The target was the NlpC/P60 domain of protein P54 from Enterococcus faecium, a member of a family known for cleaving peptides in the bacterial cell wall. Its binding site was formed mostly by loops, with some strand residues alongside, and was rich in aromatic side chains.

Target sequence: SVNGAAIVAEAYKYIGTPYVWGGKDPSGFDCSGFTRYVYLQVTGRDIGGWTVPQESAGTKISVSQAKAGDLLFWGSAGGTYHVAISLGGGQYIHAPQPGENVKVGSVQWYTPDFAVSM

The starting design was a minibinder of 65 residues in three helices: MDLEQIKKASLDDIEKYYAKQFKEMIEAMRKANGGSDKFSPEQLAHIANFLHTYKNTLKIHEKLQ

Co-folded model of the target and the binder:
């Protein structure tokens, strides 16, 4: 399995980076570009180009089981529309939407549909 | 929008914020497609993300009033 602490540490480097549709590097990220970039930096692994391919990067689990570094998904499998990196404890870090920057969010206020154990 | 921004905003403020961002996103997608509205599955996922985030912001706003 992946080192979740290292994933989280890498992810935090990008707090404040603007959301950019199609963005895949620190000049600007979309949601899946952010998760892909962090995993590339820490593990060298390309986890997939957007949300749907990224669903297959690990083993599907419930949101309540997600640990730091795991991926959180919104939408049904095969039709997901958002992805974030779990921080554990019901928090995550993500590139949320146009007009915002990479930031921490809470499962309480925007609840993912499932997680993927990395 | 963070929770403090959502709490303080009017519904009109929220609508204007999301309308502006949506228009800009759609225009960017059309430019990438050479002016076409034939959006890819990945582009449709981004649109879905945006709309779900807007819907969720409205839910939070109602909850915090």
């Amino acid at each position: 399995s992946v080192n979740g602490a290292a994933i989280v540490a890498e992810a935090y480097k990008y707090i404040g980076t603007p959301y950019v549709w199609g963005g895949k590097d620190p000049s600007g990220f979309d949601c899946s570009g952010f998760t892909r970039y962090v995993y590339l930096q820490v593990t060298g692994r390309d986890i997939g180009g957007w949300t749907v391919p990224q669903e297959s990067a690990g083993t599907k689990i419930s949101v309540s089981q997600a640990k730091a570094g795991d991926l959180l998904f919104w939408g049904s499998a095969g039709g997901t529309y958002h992805v974030a990196i779990s921080l554990g404890g019901g928090q995550y870090i993500h590139a949320p939407q146009p007009g915002e920057n990479v930031k921490v969010g809470s499962v309480q206020w925007y609840t993912p549909d499932f997680a993927v154990s990395m | 929008m963070d929770l403090e921004q959502i709490k303080k905003a009017s519904l009109d403020d929220i609508e204007k914020y999301y309308a502006k961002q949506f228009k800009e996103m759609i225009e960017a997608m059309r430019k990438a497609n050479g002016g076409s509205d034939k959006f890819s599955p990945e582009q449709l996922a981004h649109i879905a993300n945006f709309l779900h985030t807007y819907k969720n912001t409205l839910k939070i706003h109602e909850k915090l009033q």

All structures and outcomes here were computed rather than measured, so every effect on binding should be read as a prediction.

In the starting model, binder helix 3 ran from target Trp50 and Trp21, past Tyr81 and His82, to Trp109 and Tyr110. Helix 2 lay against target Trp21 and the loop from Pro96 to Glu100. Each candidate was made from, and compared with, the best design so far, called the template.

The first candidate carried Ala45Ile in helix 3, where the alanine rested against target Trp50 and Tyr81. It was expected to be a far weaker binder, and the starting design remained the template. Isoleucine touched the same two rings, but binder Gln21 and Phe50 both lost contact with target Pro98, and Gln21 also lost its hydrogen bond to the target Gly99 backbone. The bulky, branched side chain probably did not fit where a methyl group had, and shifted the binder away from the loop.

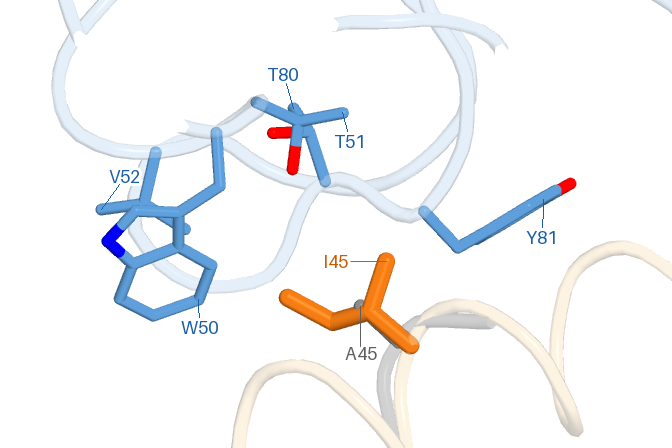
Ala45Ile, with the old side chain in gray, the new one in orange, and target residues including Trp50, Thr80 and Tyr81 in blue. These views use one predicted model apiece and draw its polar contacts as dashes; the text counts only contacts that most of the models share.

The second candidate combined Glu27Asp and Thr53Met. Binder Glu27, in helix 2, had no lasting contact with the target, while Thr53, in helix 3, lay against target Gln97. The pair was predicted to be neutral and was not kept. Asp27 stayed out of the interface, and Met53 reached target Pro96 and Tyr110 as well as Gln97. Elsewhere, binder Ala28 met target Trp21, but binder Glu42 lost its salt bridge to target Lys24 and binder His52 its hydrogen bond to target Tyr81. Gains and losses may have cancelled.

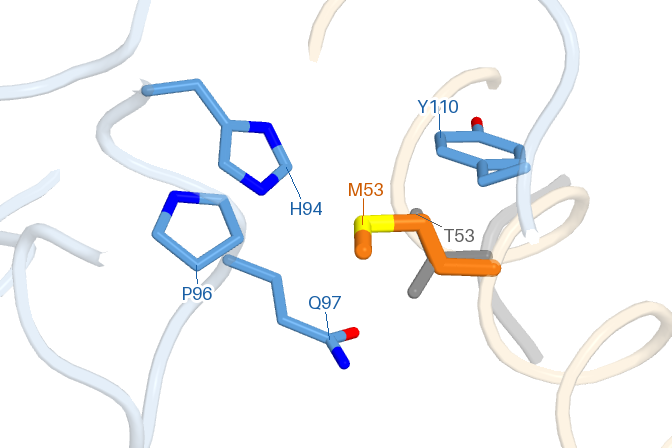
Thr53Met beside target His94, Pro96, Gln97 and Tyr110.

Next came Tyr17Trp and Tyr18His, neighbors in helix 2. Tyr17 had made a hydrogen bond to the backbone of target Gly99, and Tyr18 had both leaned on target Gln97 and hydrogen-bonded to it. This candidate was expected to be a stronger binder and became the template. Trp17 lay across target Gln97, Gly99 and Glu100, His18 only grazed Gln97, and binder Ala28 gained contact with target Trp21. Covering the loop with a broad indole ring plausibly outweighed the lost hydrogen bonds, although this comparison alone could not separate the two substitutions.

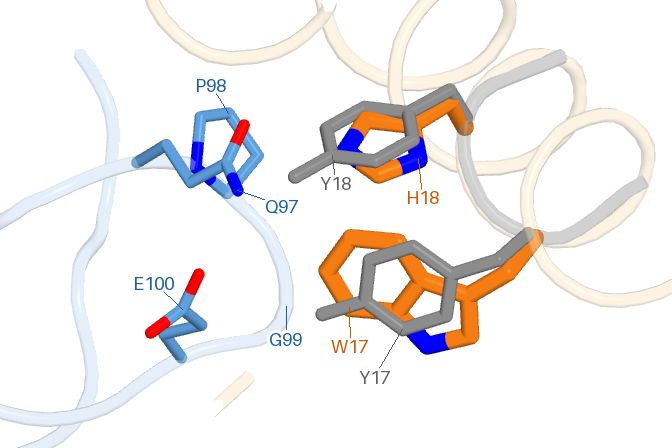
Tyr17Trp and Tyr18His with the target loop from Gln97 to Glu100.

Gln21Gly removed a helix 2 side chain that had rested on target Pro98 and Gly99 and hydrogen-bonded to the Gly99 backbone. The substitution was predicted to be neutral, so the template kept its glutamine. Glycine hardly reached Pro98, and binder Glu42 lost its salt bridge. However, binder Met25 and Glu42 made new contacts with target Trp21, and binder Asn49 formed a hydrogen bond to target Tyr110. Either these adjustments compensated, or the glutamine had contributed less than its contacts suggested.

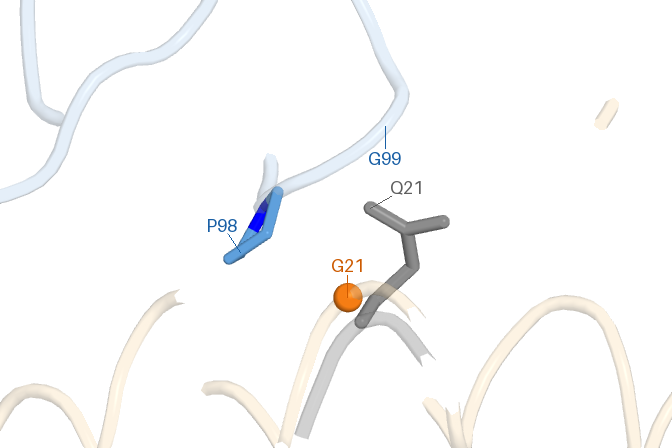
Gln21Gly next to target Pro98 and Gly99.

The fifth candidate carried Thr53Met alone. In this template, the threonine touched target Gln97 and made a hydrogen bond to target Tyr110. Predicted to be slightly beneficial, the substitution was carried forward. Methionine gave up the hydrogen bond and spread over target Pro96, Gln97 and Tyr110. Binder Asn49 and His52 gained contacts with that tyrosine, and binder Phe50 with Gln97, while the salt bridge from binder Glu42 was lost. A flexible, nonpolar side chain seemed to suit the surface between the proline and tyrosine rings. The advantage was small, and it had not appeared alongside Glu27Asp on the earlier template.

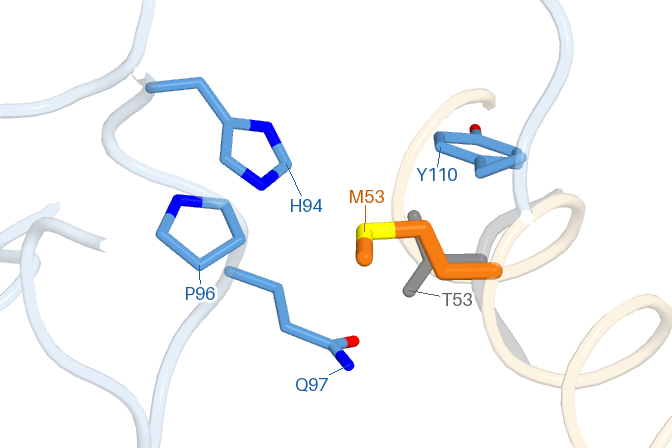
Thr53Met among target His94, Pro96, Gln97 and Tyr110.

One turn farther along helix 3, Asn56Pro replaced a residue that hydrogen-bonded to the backbone of target Trp109 and lay against target Tyr110. The result was expected to be a weaker binder and was set aside. Proline still touched Tyr110 but could not donate the hydrogen bond. Binder Leu3 also lost target Trp109, binder Trp17 lost target Gln97, and the backbone of binder Met1 switched from target Glu100 to Gly99. Because proline also disrupts a helix's own hydrogen bonding, distortion and the missing bond to the target were both plausible causes.

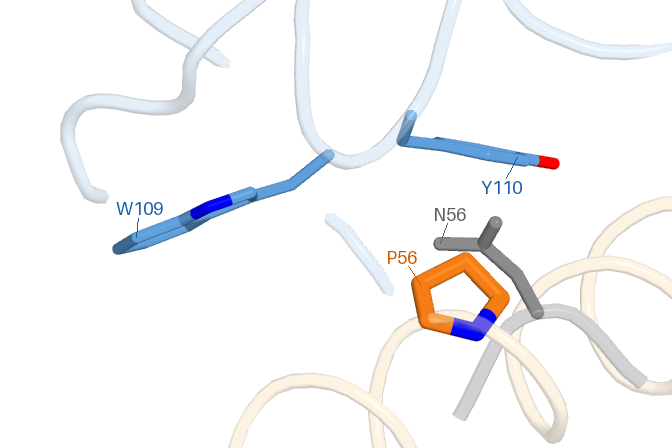
Asn56Pro with target Trp109 and Tyr110.

His46Gln altered a helix 3 residue that sat against target Trp21 and Asp30 and made a hydrogen bond to the aspartate. It was predicted to be neutral, and histidine stayed. Glutamine touched the same two residues but hydrogen-bonded to target Tyr19 instead. Binder Glu42 regained its salt bridge, while binder Ala45, Asn49 and Phe50 gave up some contact. One polar side chain could apparently stand in for another here by finding a different partner.

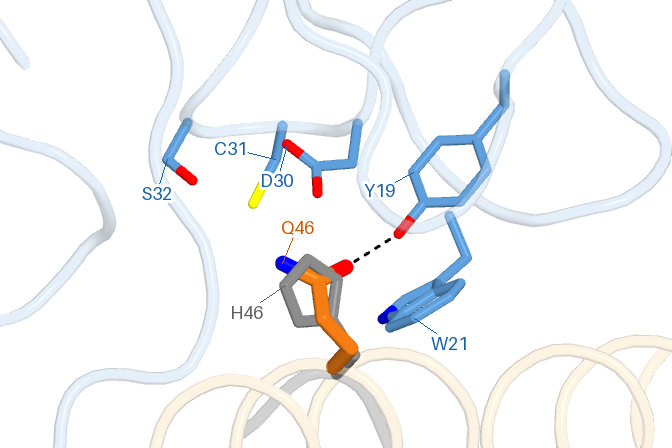
His46Gln near target Tyr19, Trp21, Asp30 and Cys31.

With Met53Tyr, an aromatic ring replaced the methionine that covered target Pro96, Gln97 and Tyr110. The candidate was expected to bind about as well as the template and was not adopted. Tyrosine kept those contacts and added a hydrogen bond to target Lys103, while binder His52 lost contact with target Tyr110. Both large side chains seemed to cover the patch adequately, and a bond to a flexible lysine may have offered little over that lysine's bonds to water.

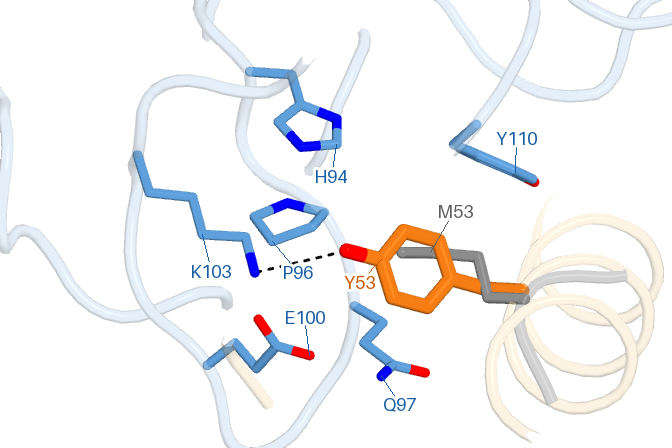
Met53Tyr with target residues including Pro96, Gln97, Lys103 and Tyr110.

The ninth candidate paired Gln21Phe with Gln43Trp. Binder Gln21 contacted target Pro98 and Gly99, and binder Gln43, in helix 3, leaned on target Trp21. Together the substitutions were predicted to be neutral, and neither was retained. Each ring touched the same residues as the glutamine it replaced, but the hydrogen bond to Gly99 disappeared, and binder Pro41 and Ala45 came away from target Trp50. The added bulk reached no new partners, which may explain why it brought no net gain.

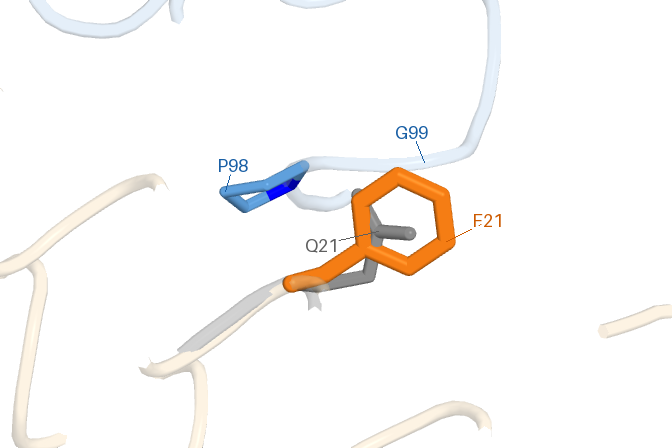
Gln21Phe beside target Pro98 and Gly99.

Pro41Gly and Asn56Ser followed, both in helix 3. Pro41 had rested on target Trp50, while Asn56 bonded to the target Trp109 backbone and touched Tyr110. The predicted effect was neutral, leaving the template unchanged. Glycine only brushed Trp50, whereas serine preserved both interactions of the asparagine. The proline's contact therefore looked dispensable. The contrast with Asn56Pro suggested that position 56 suited a small hydrogen-bond donor that left the helix backbone intact.

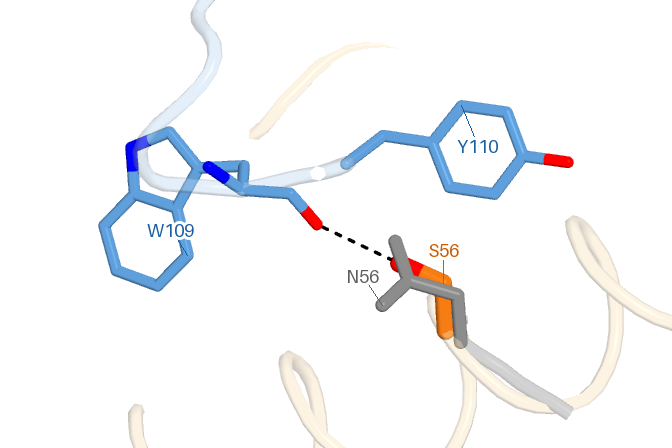
Asn56Ser next to target Trp109 and Tyr110.

Trp17Tyr restored the original residue at a position where tryptophan covered target Gln97, Gly99 and Glu100. The reversal was predicted to be deleterious, and tryptophan was kept. Tyrosine recovered the hydrogen bond to the Gly99 backbone but lost the broad contact with the loop. Binder Phe50 and His52 also parted from target Gln97 and Tyr110, respectively. Since binder His18 stayed in place, this candidate isolated position 17 and supported the inference that the indole's surface was worth more than the tyrosine's hydrogen bond.

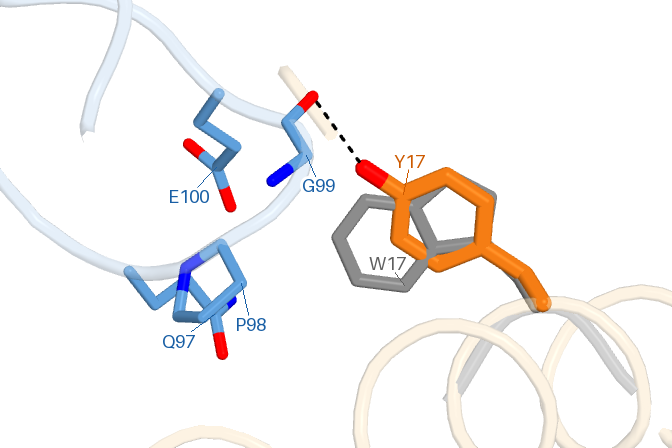
Trp17Tyr with target Gln97, Pro98, Gly99 and Glu100.

The twelfth candidate joined Met25Leu to Lys38Asp. Met25, in helix 2, touched target Pro98, and Lys38, in a binder loop, had no stable partner on the target. It was expected to be a stronger binder, and both substitutions entered the template. Leu25 bridged target Trp21 and Pro98, while Asp38 remained outside the interface. Leucine may have filled the nonpolar space between the two rings while giving up less flexibility than methionine. Neither substitution was tested alone, however, so an effect of Asp38 on charge or loop shape could not be excluded.

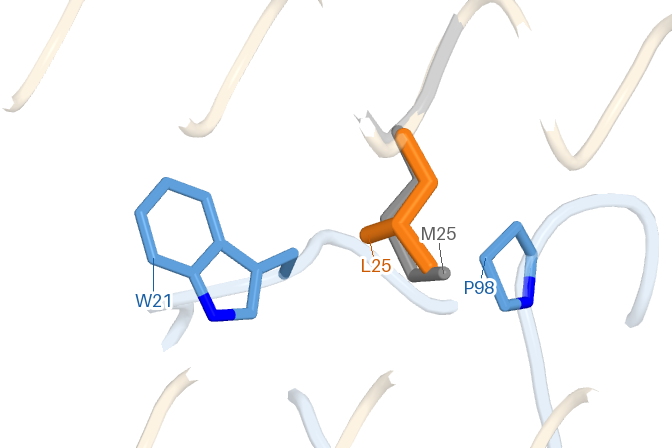
Met25Leu with target Trp21 and Pro98.

Gln21Gly then returned, together with Thr57Asp. Binder Gln21 still contacted target Pro98 and Gly99, whereas Thr57, in helix 3, made no persistent contact. This combination was predicted to be deleterious and was dropped. Gly21 scarcely met Pro98, and Asp57 just reached target Gln97. Binder Asp2 formed a salt bridge with target Lys103 but also approached the negatively charged target Glu100, and binder His52 hydrogen-bonded to target Tyr81. The earlier neutral result for Gln21Gly pointed toward Asp57, since aspartate is a poor helix former and costly to shield from water. The template had changed in between, though, so the glycine might also have contributed.

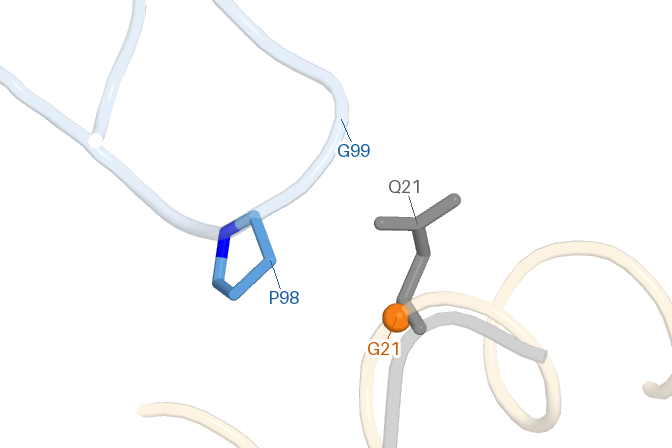
Gln21Gly beside target Pro98 and Gly99.

The fourteenth candidate carried Glu27Asp and Ala48Ile. Binder Glu27 again had no regular target contact, and Ala48, in helix 3, lay against target Tyr81. It was expected to be neither a stronger nor a weaker binder, and the template stood. Asp27 found no partner, Ile48 stayed on Tyr81, and binder Lys63 gained contact with target Trp109. Position 48, beside a single ring, apparently had room for an isoleucine that position 45, against two rings, did not.

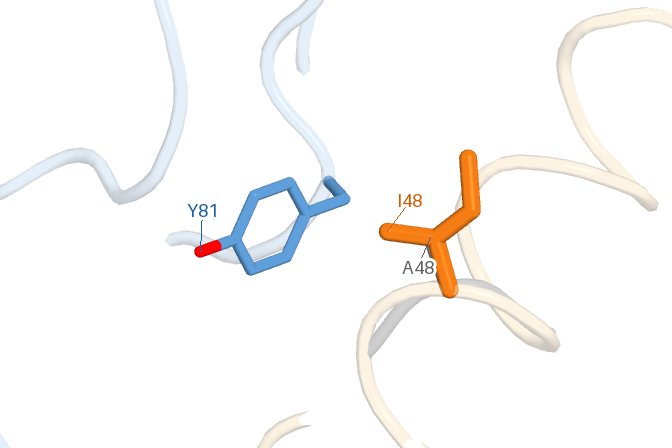
Ala48Ile next to target Tyr81.

The best design overall was the twelfth candidate, which carried Tyr17Trp, Tyr18His, Met25Leu, Lys38Asp and Thr53Met. It was expected to be a far stronger binder than the starting design, and its interface was modeled with confidence.

Final sequence: MDLEQIKKASLDDIEKWHAKQFKELIEAMRKANGGSDDFSPEQLAHIANFLHMYKNTLKIHEKLQ

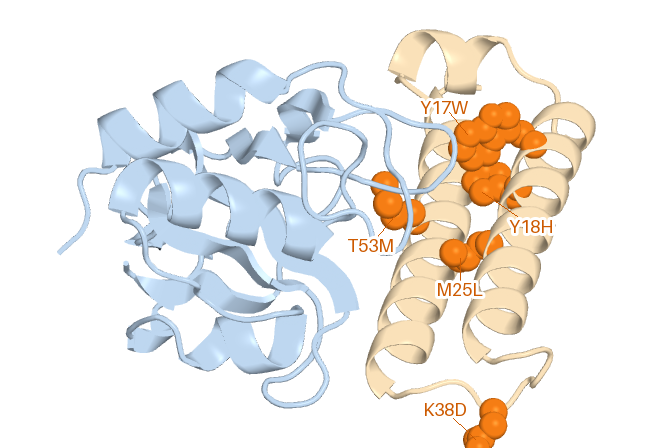
The final complex, with the target in pale blue, the binder in pale orange, and the side chains that differ from the start as orange spheres.

For this target, the predictions favored well-fitted nonpolar cover over the loop from Pro96 to Glu100 and the rings around it. On the binder, that meant tryptophan at position 17, methionine or tyrosine at 53 for a slight gain, and leucine at 25, with the caution that it was tested only alongside Asp38. Polar residues suited binder position 46, where histidine or glutamine faced target Asp30, and position 56, where asparagine or serine bonded to the target Trp109 backbone. Binder Asn49 hydrogen-bonded to target His82, Pro96 and Tyr110, but was never varied.

The predictions also favored keeping binder position 45 small against target Trp50 and Tyr81, and showed no gain from the candidates with extra bulk at 21, 43 or 48. They disfavored isoleucine at 45 most strongly, and also proline at 56, a return to tyrosine at 17, and aspartate at 57 combined with glycine at 21.